Nanobody substitutions at an interface with Sutterella malonate decarboxylase holo-[acyl-carrier-protein] synthase

Target synthase: MLIRPHDLLFLTGKASLRDSLAPLIDGFWQPASMPVVVRRDAHNADWIPIGLRGPNRQDRQANWAKKGDVLRVLTPEDLASSSILDHSPLRDWPAVQAALKLLLRPAPAKWGITGSCGFSLAWGCSVMRASSDLDLVVNASLPLDKDEMRDWLQSFRNLLVGIDVQISTPSGGFALREWLLRDAVLLKTSSGPVLTDKPWGDLS

Starting nanobody (VHH): QLQLVESGGGLVQAGGSMRLSCAASRNDLDLDAGWHRQAPGKQRELVAKIFFNFTFYADSVKGRFTISRDNTKNTVYLQMNSLKVEDTAVYYCAARDRETLIYYWGQGTQVTVSS

Backbone model:
Amino acid sequence: MLIRPHDLLFLTGKASLRDSLAPLIDGFWQPASMPVVVRRDAHNADWIPIGLRGPNRQDRQANWAKKGDVLRVLTPEDLASSSILDHSPLRDWPAVQAALKLLLRPAPAKWGITGSCGFSLAWGCSVMRASSDLDLVVNASLPLDKDEMRDWLQSFRNLLVGIDVQISTPSGGFALREWLLRDAVLLKTSSGPVLTDKPWGDLS
Amino acid sequence: QLQLVESGGGLVQAGGSMRLSCAASRNDLDLDAGWHRQAPGKQRELVAKIFFNFTFYADSVKGRFTISRDNTKNTVYLQMNSLKVEDTAVYYCAARDRETLIYYWGQGTQVTVSS
């Protein structure tokens, strides 16, 4: 269906990739069991821009996956489910416990789990560290209310885990914390970063 | 409601072998299956899993353990060879619904490796 930045893809195999794998990633990544992460890049009719992980944080490789070889799409919002988190082998990790607490609270927008926590939940094995932040994404096609988002962000300060929120608009992605502090944000677009005070692209 | 029942655990000497079995109460779900283990004072860790036509093994068990599945009996096996004292743990059967991502767990079976 629709595939967005931060979505997780399970692929049929390594032959699904456009480029050769770096040795550490080739030795680590097991297709169908470990997802790849959709990244922002130029559109292509046949290829989805994706990122692969190696065994360490810095082991990352940009690549492209053939659209026809996607077995499953898993969204960050799919992972934000008490049923998934409570039954996960990772339920006792600090980031997962924080996500469970957040699910008990009203939120001003629907949110999803991304980053190392989202990857780990999808894989069923941890690539998190005890100090890992909980990374969230909010897909917002229409502008959000700053005061509601500020109140929501402030409700995180009691949690023992740092929480990073990325806002994804039709124009690109940006950090919630930056947007709440400044009039302009660094918007990550498919064509690169752009400094803007209108991250939803309301130019008309 | 999916139920998972483990069997085959017990006491074994180091260097020995043991086979664990996990029977599922349903065969109409699209499931990945696996084995996890938890030693006292440690977090539960993945040992092996089987999904589609692929298998995965933790580094600590590669070459010694083999996961397999018999779809006609709706059963998943873990053949454990060359057992070490550090393999001592409660072993849990796990199944994961591919659609919902929800895990289902057995009650666990104790494996104790003495030297």
């Amino acid at each position: 269906m629709l595939i967005r930045p931060h979505d997780l893809l399970f692929l049929t195999g390594k032959a699904s990739l456009r480029d050769s794998l770096a040795p550490l990633i080739d030795g680590f990544w097991q297709p169908a069991s470990m997802p790849v992460v959709v990244r922002r890049d130029a559109h292509n009719a046949d290829w989805i821009p994706i990122g692969l992980r190696g065994p360490n944080r810095q082991d990352r490789q940009a690549n492209w996956a053939k659209k026809g070889d996607v077995l499953r799409v898993l969204t960050p919002e799919d992972l934000a489910s008490s049923s998934i988190l409570d039954h996960s082998p990772l339920r006792d990790w600090p980031a997962v416990q924080a996500a469970l607490k957040l699910l008990l609270r009203p939120a001003p927008a629907k949110w999803g789990i991304t980053g190392s926590c989202g990857f780990s939940l999808a894989w069923g094995c941890s690539v998190m560290r005890a100090s890992s932040d909980l990374d969230l994404v909010v897909n917002a096609s229409l502008p959000l209310d700053k005061d509601e988002m500020r109140d929501w962000l402030q409700s995180f300060r009691n949690l023992l885990v740092g929480i990073d929120v990325q806002i994804s608009t039709p124009s690109g992605g940006f950090a919630l914390r930056e947007w709440l502090l400044r009039d302009a944000v660094l918007l990550k677009t498919s064509s690169g970063p752009v400094l803007t005070d209108k991250p939803w692209g309301d130019l008309s | 409601q999916l139920q998972l029942v483990e069997s085959g655990g017990g006491l074994v000497q180091a260097g020995g072998s043991m086979r664990l079995s996990c029977a599922a109460s349903r065969n109409d779900l699209d499931l990945d299956a696996g084995w996890h283990r938890q030693a006292p004072g440690k977090q539960r860790e993945l040992v092996a899993k089987i999904f589609f036509n692929f298998t995965f093994y933790a580094d600590s068990v590669k070459g010694r353990f083999t996961i397999s599945r018999d779809n006609t009996k709706n059963t998943v096996y873990l053949q454990m060879n060359s057992l070490k004292v550090e393999d001592t743990a409660v072993y849990y059967c796990a199944a994961r619904d591919r659609e919902t991502l929800i895990y289902y767990w057995g009650q666990g079976t104790q494996v104790t490796v003495s030297s």

The nanobody began with CDR2 against target loop residues Q30, A32 and S33, while CDR3 spanned strand residues R72 and L74 and helical residues S83, I84 and H87. Binder K49 and R96 hydrogen-bonded to the target backbone between L121 and W123, and framework W105 rested on target P89. All structures and outcomes here came from model predictions, and none from experiment. Numbering is sequential along each chain and follows no antibody scheme. Each round altered the best nanobody so far, called the parent sequence.

Round 1 made L101->F in CDR3, where the leucine lay against target L74 and I84. The variant ranked higher and became the parent sequence. Phenylalanine kept both contacts and also reached target F10 and R72, although binder R98 lost its backbone hydrogen bond to R72. The larger ring probably covered this mostly hydrophobic patch more fully.

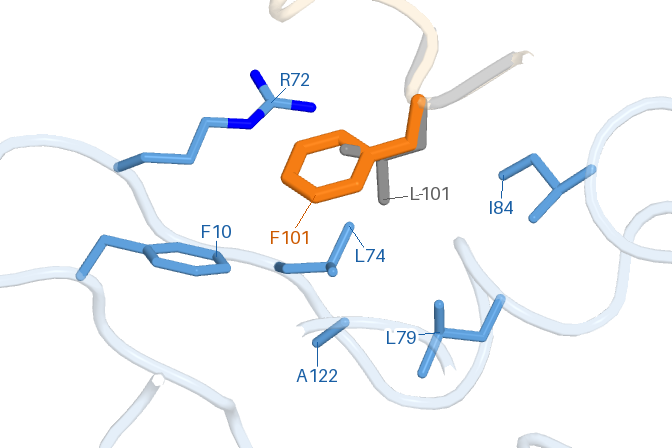
L101->F near target F10, R72, L74 and I84, with the old side chain gray, the new one orange and target residues blue. Each close-up shows one of several predicted models, with close polar atoms joined by dashes; the description keeps to bonds found in a majority of the models.

Round 2 tested E99->T, replacing a CDR3 glutamate that held target R72 through both a salt bridge and a backbone hydrogen bond. The ranking hardly moved, and E99 was kept. Threonine gave up the salt bridge but preserved the backbone bond, and binder R98 regained its own bond to R72. Either the charge pair contributed little or the restored bond offset its loss.

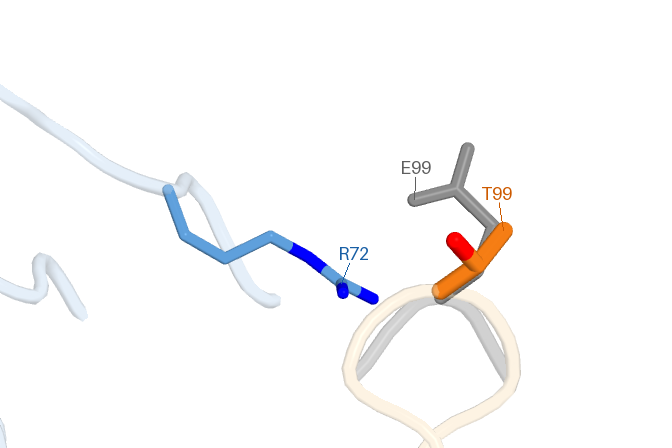
E99->T beside target R72.

In round 3, F51->N replaced a CDR2 ring that rested on target A32 and S33. This substitution was predicted to boost binding and was carried forward. Asparagine touched only S33, but binder F54 now met target Q30 and P31, and binder K49 traded its hydrogen bond to target S33 for contact with C125. The benefit may have come from CDR2 settling differently against the target, more than from the asparagine itself.

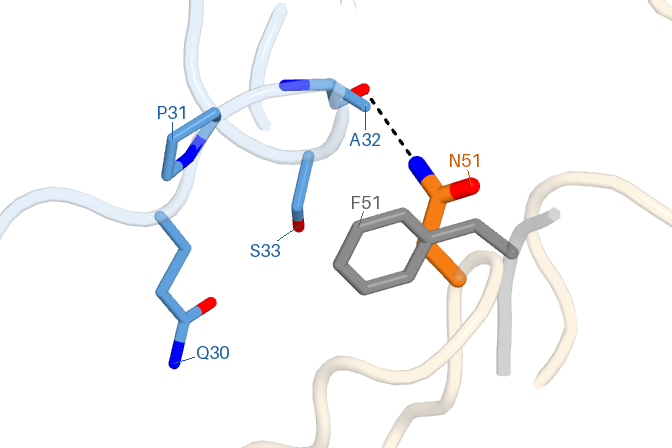
F51->N beside target Q30, P31, A32 and S33.

Round 4 combined N51->W in CDR2 with Y103->W in CDR3. The asparagine had contacted target S33, and the tyrosine target H87 and P89. The pair ranked higher, and both entered the parent sequence. W51 spread across target Q30, A32 and S33 and hydrogen-bonded to the P31 backbone, while W103 added target S88 to the tyrosine's contacts. Binder K49 exchanged its bond to the target W123 backbone for bonds to Q30 and S33, and framework H36 and L46 lost contacts. Tryptophan offers a broad face and a hydrogen-bond donor, which plausibly suited these loops, but neither substitution could be credited separately.

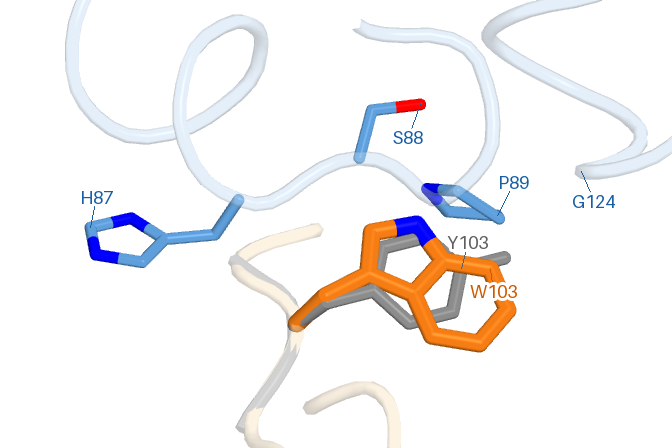
Y103->W near target H87, S88, P89 and G124.

Round 5 introduced F54->D in CDR2, where the phenylalanine now lay over target G13 and P31. The variant ranked far lower and was discarded. Aspartate only grazed the target loop from Q30 to S33. Binder K49 lost its bonds to that loop and returned to the target W123 backbone, and binder W51 lost contact with target Q30. A short, charged side chain was probably a poor substitute for a ring lying against glycine and proline.

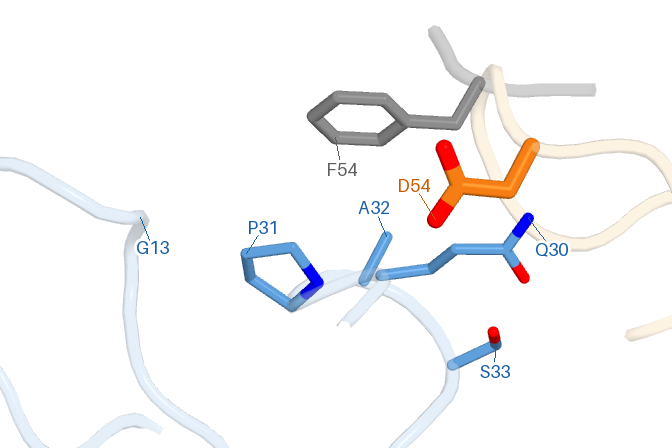
F54->D near target G13 and the loop from Q30 to S33.

In round 6, K49->I replaced the CDR2 lysine that hydrogen-bonded to target Q30 and S33. It was predicted to diminish binding, so K49 stayed. Isoleucine made only marginal contact with target G124 and C125. Binder W51 also lost its bond to the target P31 backbone, and binder F52 came away from target A32. A branched hydrocarbon has neither the reach nor the amino group of lysine, which may have loosened the neighbouring part of CDR2.

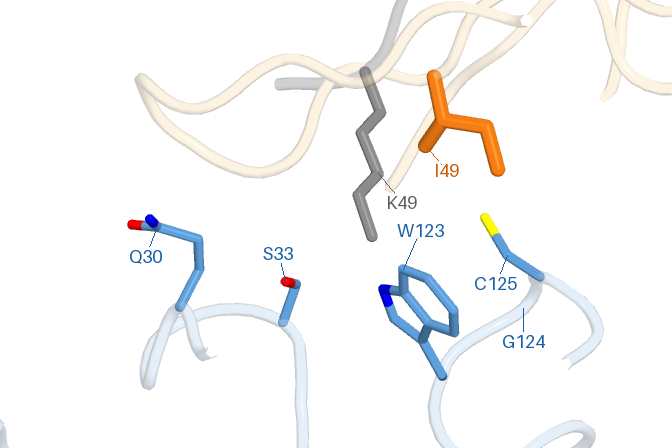
K49->I among target Q30, S33, W123, G124 and C125.

Round 7 made R98->M at a CDR3 residue whose backbone hydrogen-bonded to target R72. Predicted binding was essentially unchanged, and the parent sequence stood. Methionine kept that bond, as a main-chain interaction would allow, and touched target F10, while binder D30 formed a salt bridge with R72. These gains may have balanced losses in CDR2, where K49 and W51 both let go of target Q30.

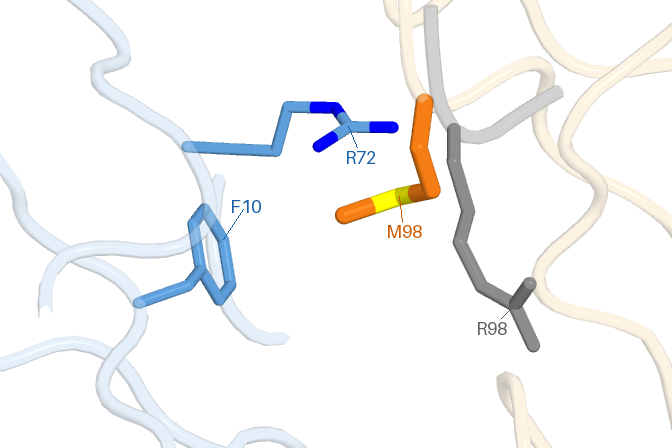
R98->M beside target F10 and R72.

Round 8 paired F54->D with T55->I in CDR2. The phenylalanine had covered target G13 and P31, whereas the threonine had no stable target contact. Together they were predicted to diminish binding greatly, and neither was kept. D54 touched target A32 and hydrogen-bonded to the backbone of A32 and S33, while I55 merely brushed target Q30. The new polar contacts apparently did not make up for the ring, perhaps because a carboxylate must shed water to form them.

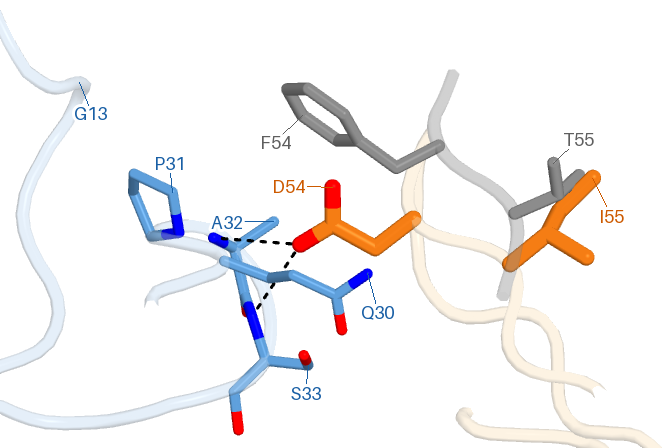
F54->D and T55->I near target G13 and the loop from Q30 to S33.

Round 9 tested F56->R in CDR2 with T100->G in CDR3, at positions in only glancing contact with target Q30 and I84, respectively. This design ranked lower and was set aside. R56 settled against Q30, and G100 remained peripheral. Elsewhere, binder R96 lost its bond to the target L121 backbone, binder F101 left target I84, and binder I102 shifted from target S83 to H87. Glycine may have made CDR3 too flexible, although the arginine could also have been responsible.

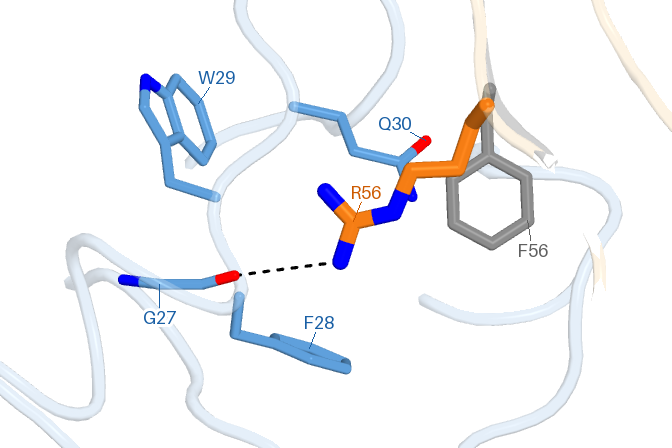
F56->R near target G27, F28, W29 and Q30.

In round 10, F54->S put a small polar residue in place of the ring on target G13 and P31. The result ranked far below the parent sequence, which was retained. Serine scarcely reached target A32, and binder W51 lost both its contact with target Q30 and its bond to P31. Because serine is uncharged, the earlier aspartate results probably reflected loss of the ring and not charge alone.

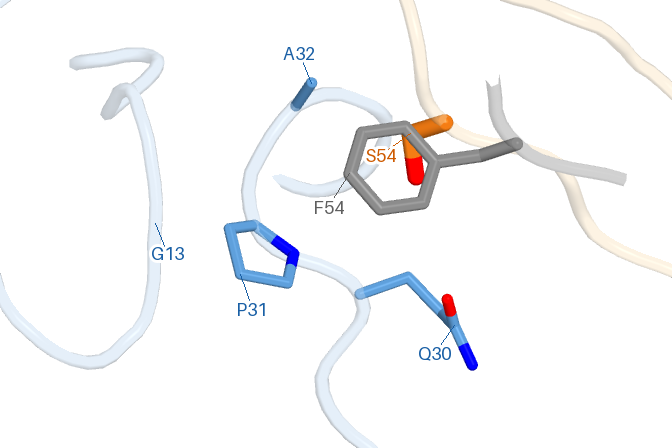
F54->S near target G13, Q30, P31 and A32.

Round 11 combined D32->E, at a CDR1 position with no persistent target contact, with F54->D, at the residue facing target G13 and P31. The pair ranked about level with the parent sequence and was not adopted. Binder E32 only skimmed target W123. D54, however, lay against target Q30, A32 and S33, bonding to the backbone of the latter two and to the S33 side chain, and binder W51 gained a bond to the target A32 backbone. Comparison with round 5 indicated that D32->E offset the large cost of F54->D. It may have done so by favoring this fuller polar network, but its own contacts did not show how.

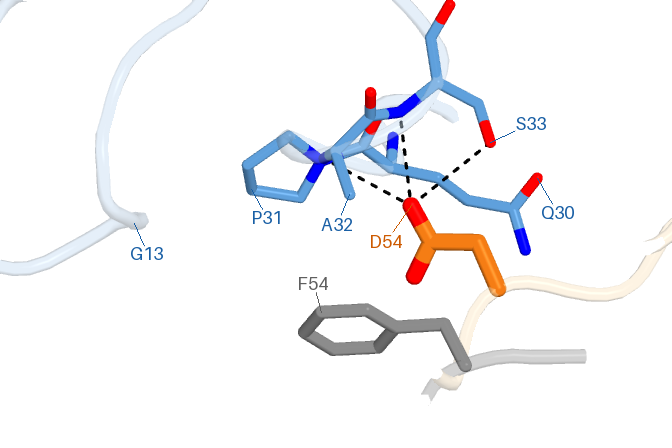
F54->D with target G13, Q30, P31, A32 and S33.

Round 12 made F52->E and F54->D, exchanging CDR2 rings for acids. F52 had rested on target A32, and F54 on target G13 and P31. The combination was predicted to diminish binding and was dropped. E52 found no stable partner, while D54 touched target A32 and bonded to its backbone. Lost nonpolar contact was a likely cause, though the contacts did not explain why the decline was smaller than with F54->D alone.

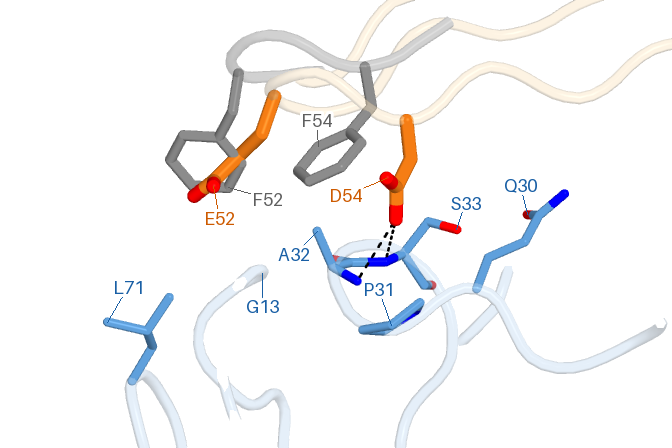
F52->E and F54->D near target G13, P31, A32 and L71.

In round 13, F54->D accompanied E99->T, altering the ring over target G13 and P31 and a residue whose backbone bonded to target R72. The design ranked much lower, leaving the parent sequence in place. T99 preserved the backbone bond, and D54 contacted target A32 and bonded to its main chain. Since E99->T had been neutral in round 2, the loss probably came mainly from position 54.

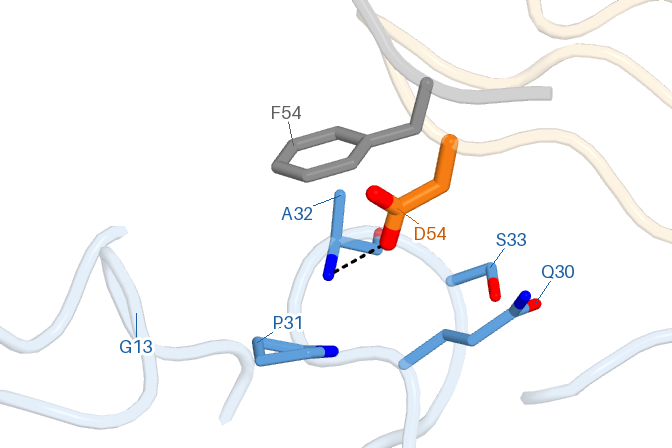
F54->D beside target G13 and residues Q30 to S33.

Round 14 joined F54->D to I102->L in CDR3. The phenylalanine had contacted target G13 and P31, and the isoleucine target S83. These substitutions were predicted to diminish binding sharply and were not carried forward. L102 reached target I84 as well as S83, D54 bonded to the target A32 backbone, and binder F101 lost contact with target R72. Extra contact with the helix apparently could not compensate for the missing CDR2 ring.

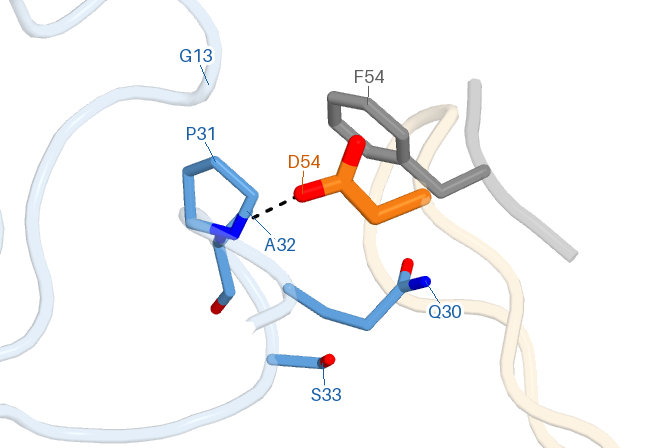
F54->D shown with target G13, P31, A32 and S33.

Round 15 tested F54->I, placing an aliphatic side chain where the ring met target G13 and P31. It ranked far lower, and F54 remained. Isoleucine made only faint contact with target P31 and A32, and binder K49 and W51 lost their hold on target Q30. Hydrophobicity alone therefore seemed insufficient, suggesting that the length and flat face of phenylalanine mattered.

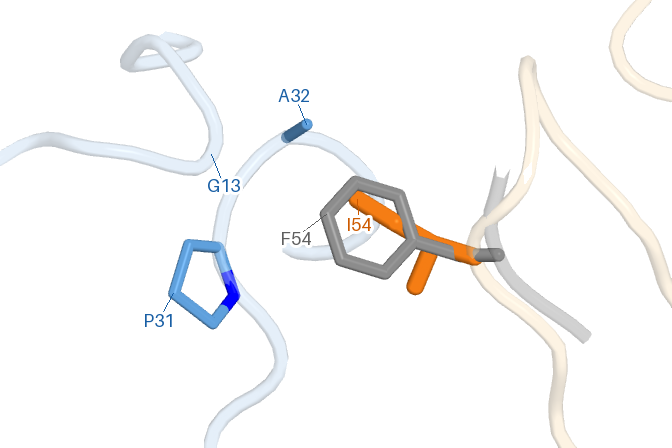
F54->I near target G13, P31 and A32.

Round 16 combined A33->L in CDR1 with F52->E in CDR2. The alanine had no lasting target contact, and the phenylalanine leaned on target A32. The variant ranked lower and was not kept. Neither new side chain engaged the target steadily, and binder K49 lost its bonds to target Q30 and S33. Removing the ring from A32 may have been costly, but added bulk within CDR1 could not be excluded as the cause.

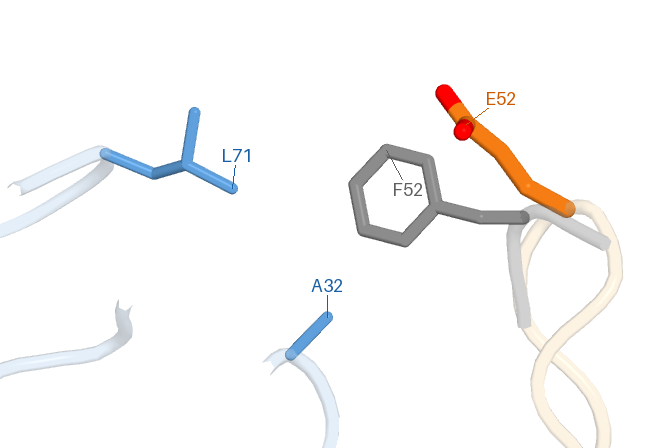
F52->E near target A32 and L71.

The best design was the parent sequence established in round 4, which carried F51->W, L101->F and Y103->W relative to the start. It ranked far higher than the starting nanobody, and its interface was predicted with confidence.

Final nanobody: QLQLVESGGGLVQAGGSMRLSCAASRNDLDLDAGWHRQAPGKQRELVAKIWFNFTFYADSVKGRFTISRDNTKNTVYLQMNSLKVEDTAVYYCAARDRETFIWYWGQGTQVTVSS

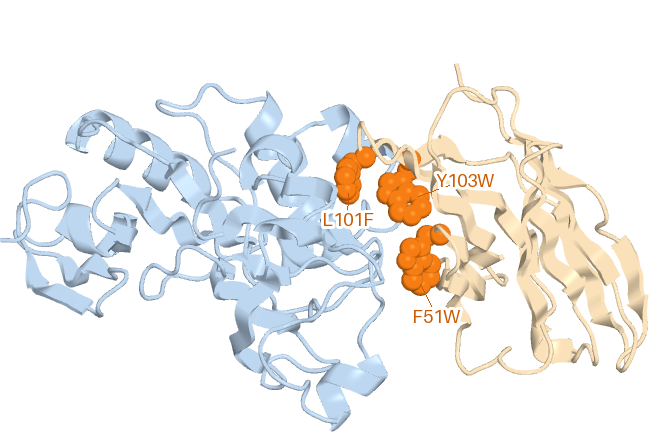
The final complex, with the target pale blue, the binder pale orange and the side chains that differ from the start as orange spheres.

Overall, the predictions favored aromatic side chains in both CDR3 and CDR2. In CDR3, phenylalanine was preferred to leucine at position 101, against target F10, R72, L74 and I84. W103 and framework W105 covered the target stretch from H87 to P89, and binder R96 bonded to the target backbone at L121 and A122, although R96 and W105 were never varied. Binder positions 98 and 99 held target R72 through their backbones and tolerated methionine and threonine, respectively, without gain.

In CDR2, the predictions favored lysine at 49 within hydrogen-bonding reach of the target loop, tryptophan at 51 along that loop (tested only together with W103), and phenylalanine at 54 over target G13 and P31. They argued against isoleucine at 49 and strongly against aspartate, serine or isoleucine at 54, with aspartate breaking even only alongside D32->E. On the weaker evidence of paired substitutions, they also favored keeping binder F52 against target A32 and avoiding F56->R with T100->G.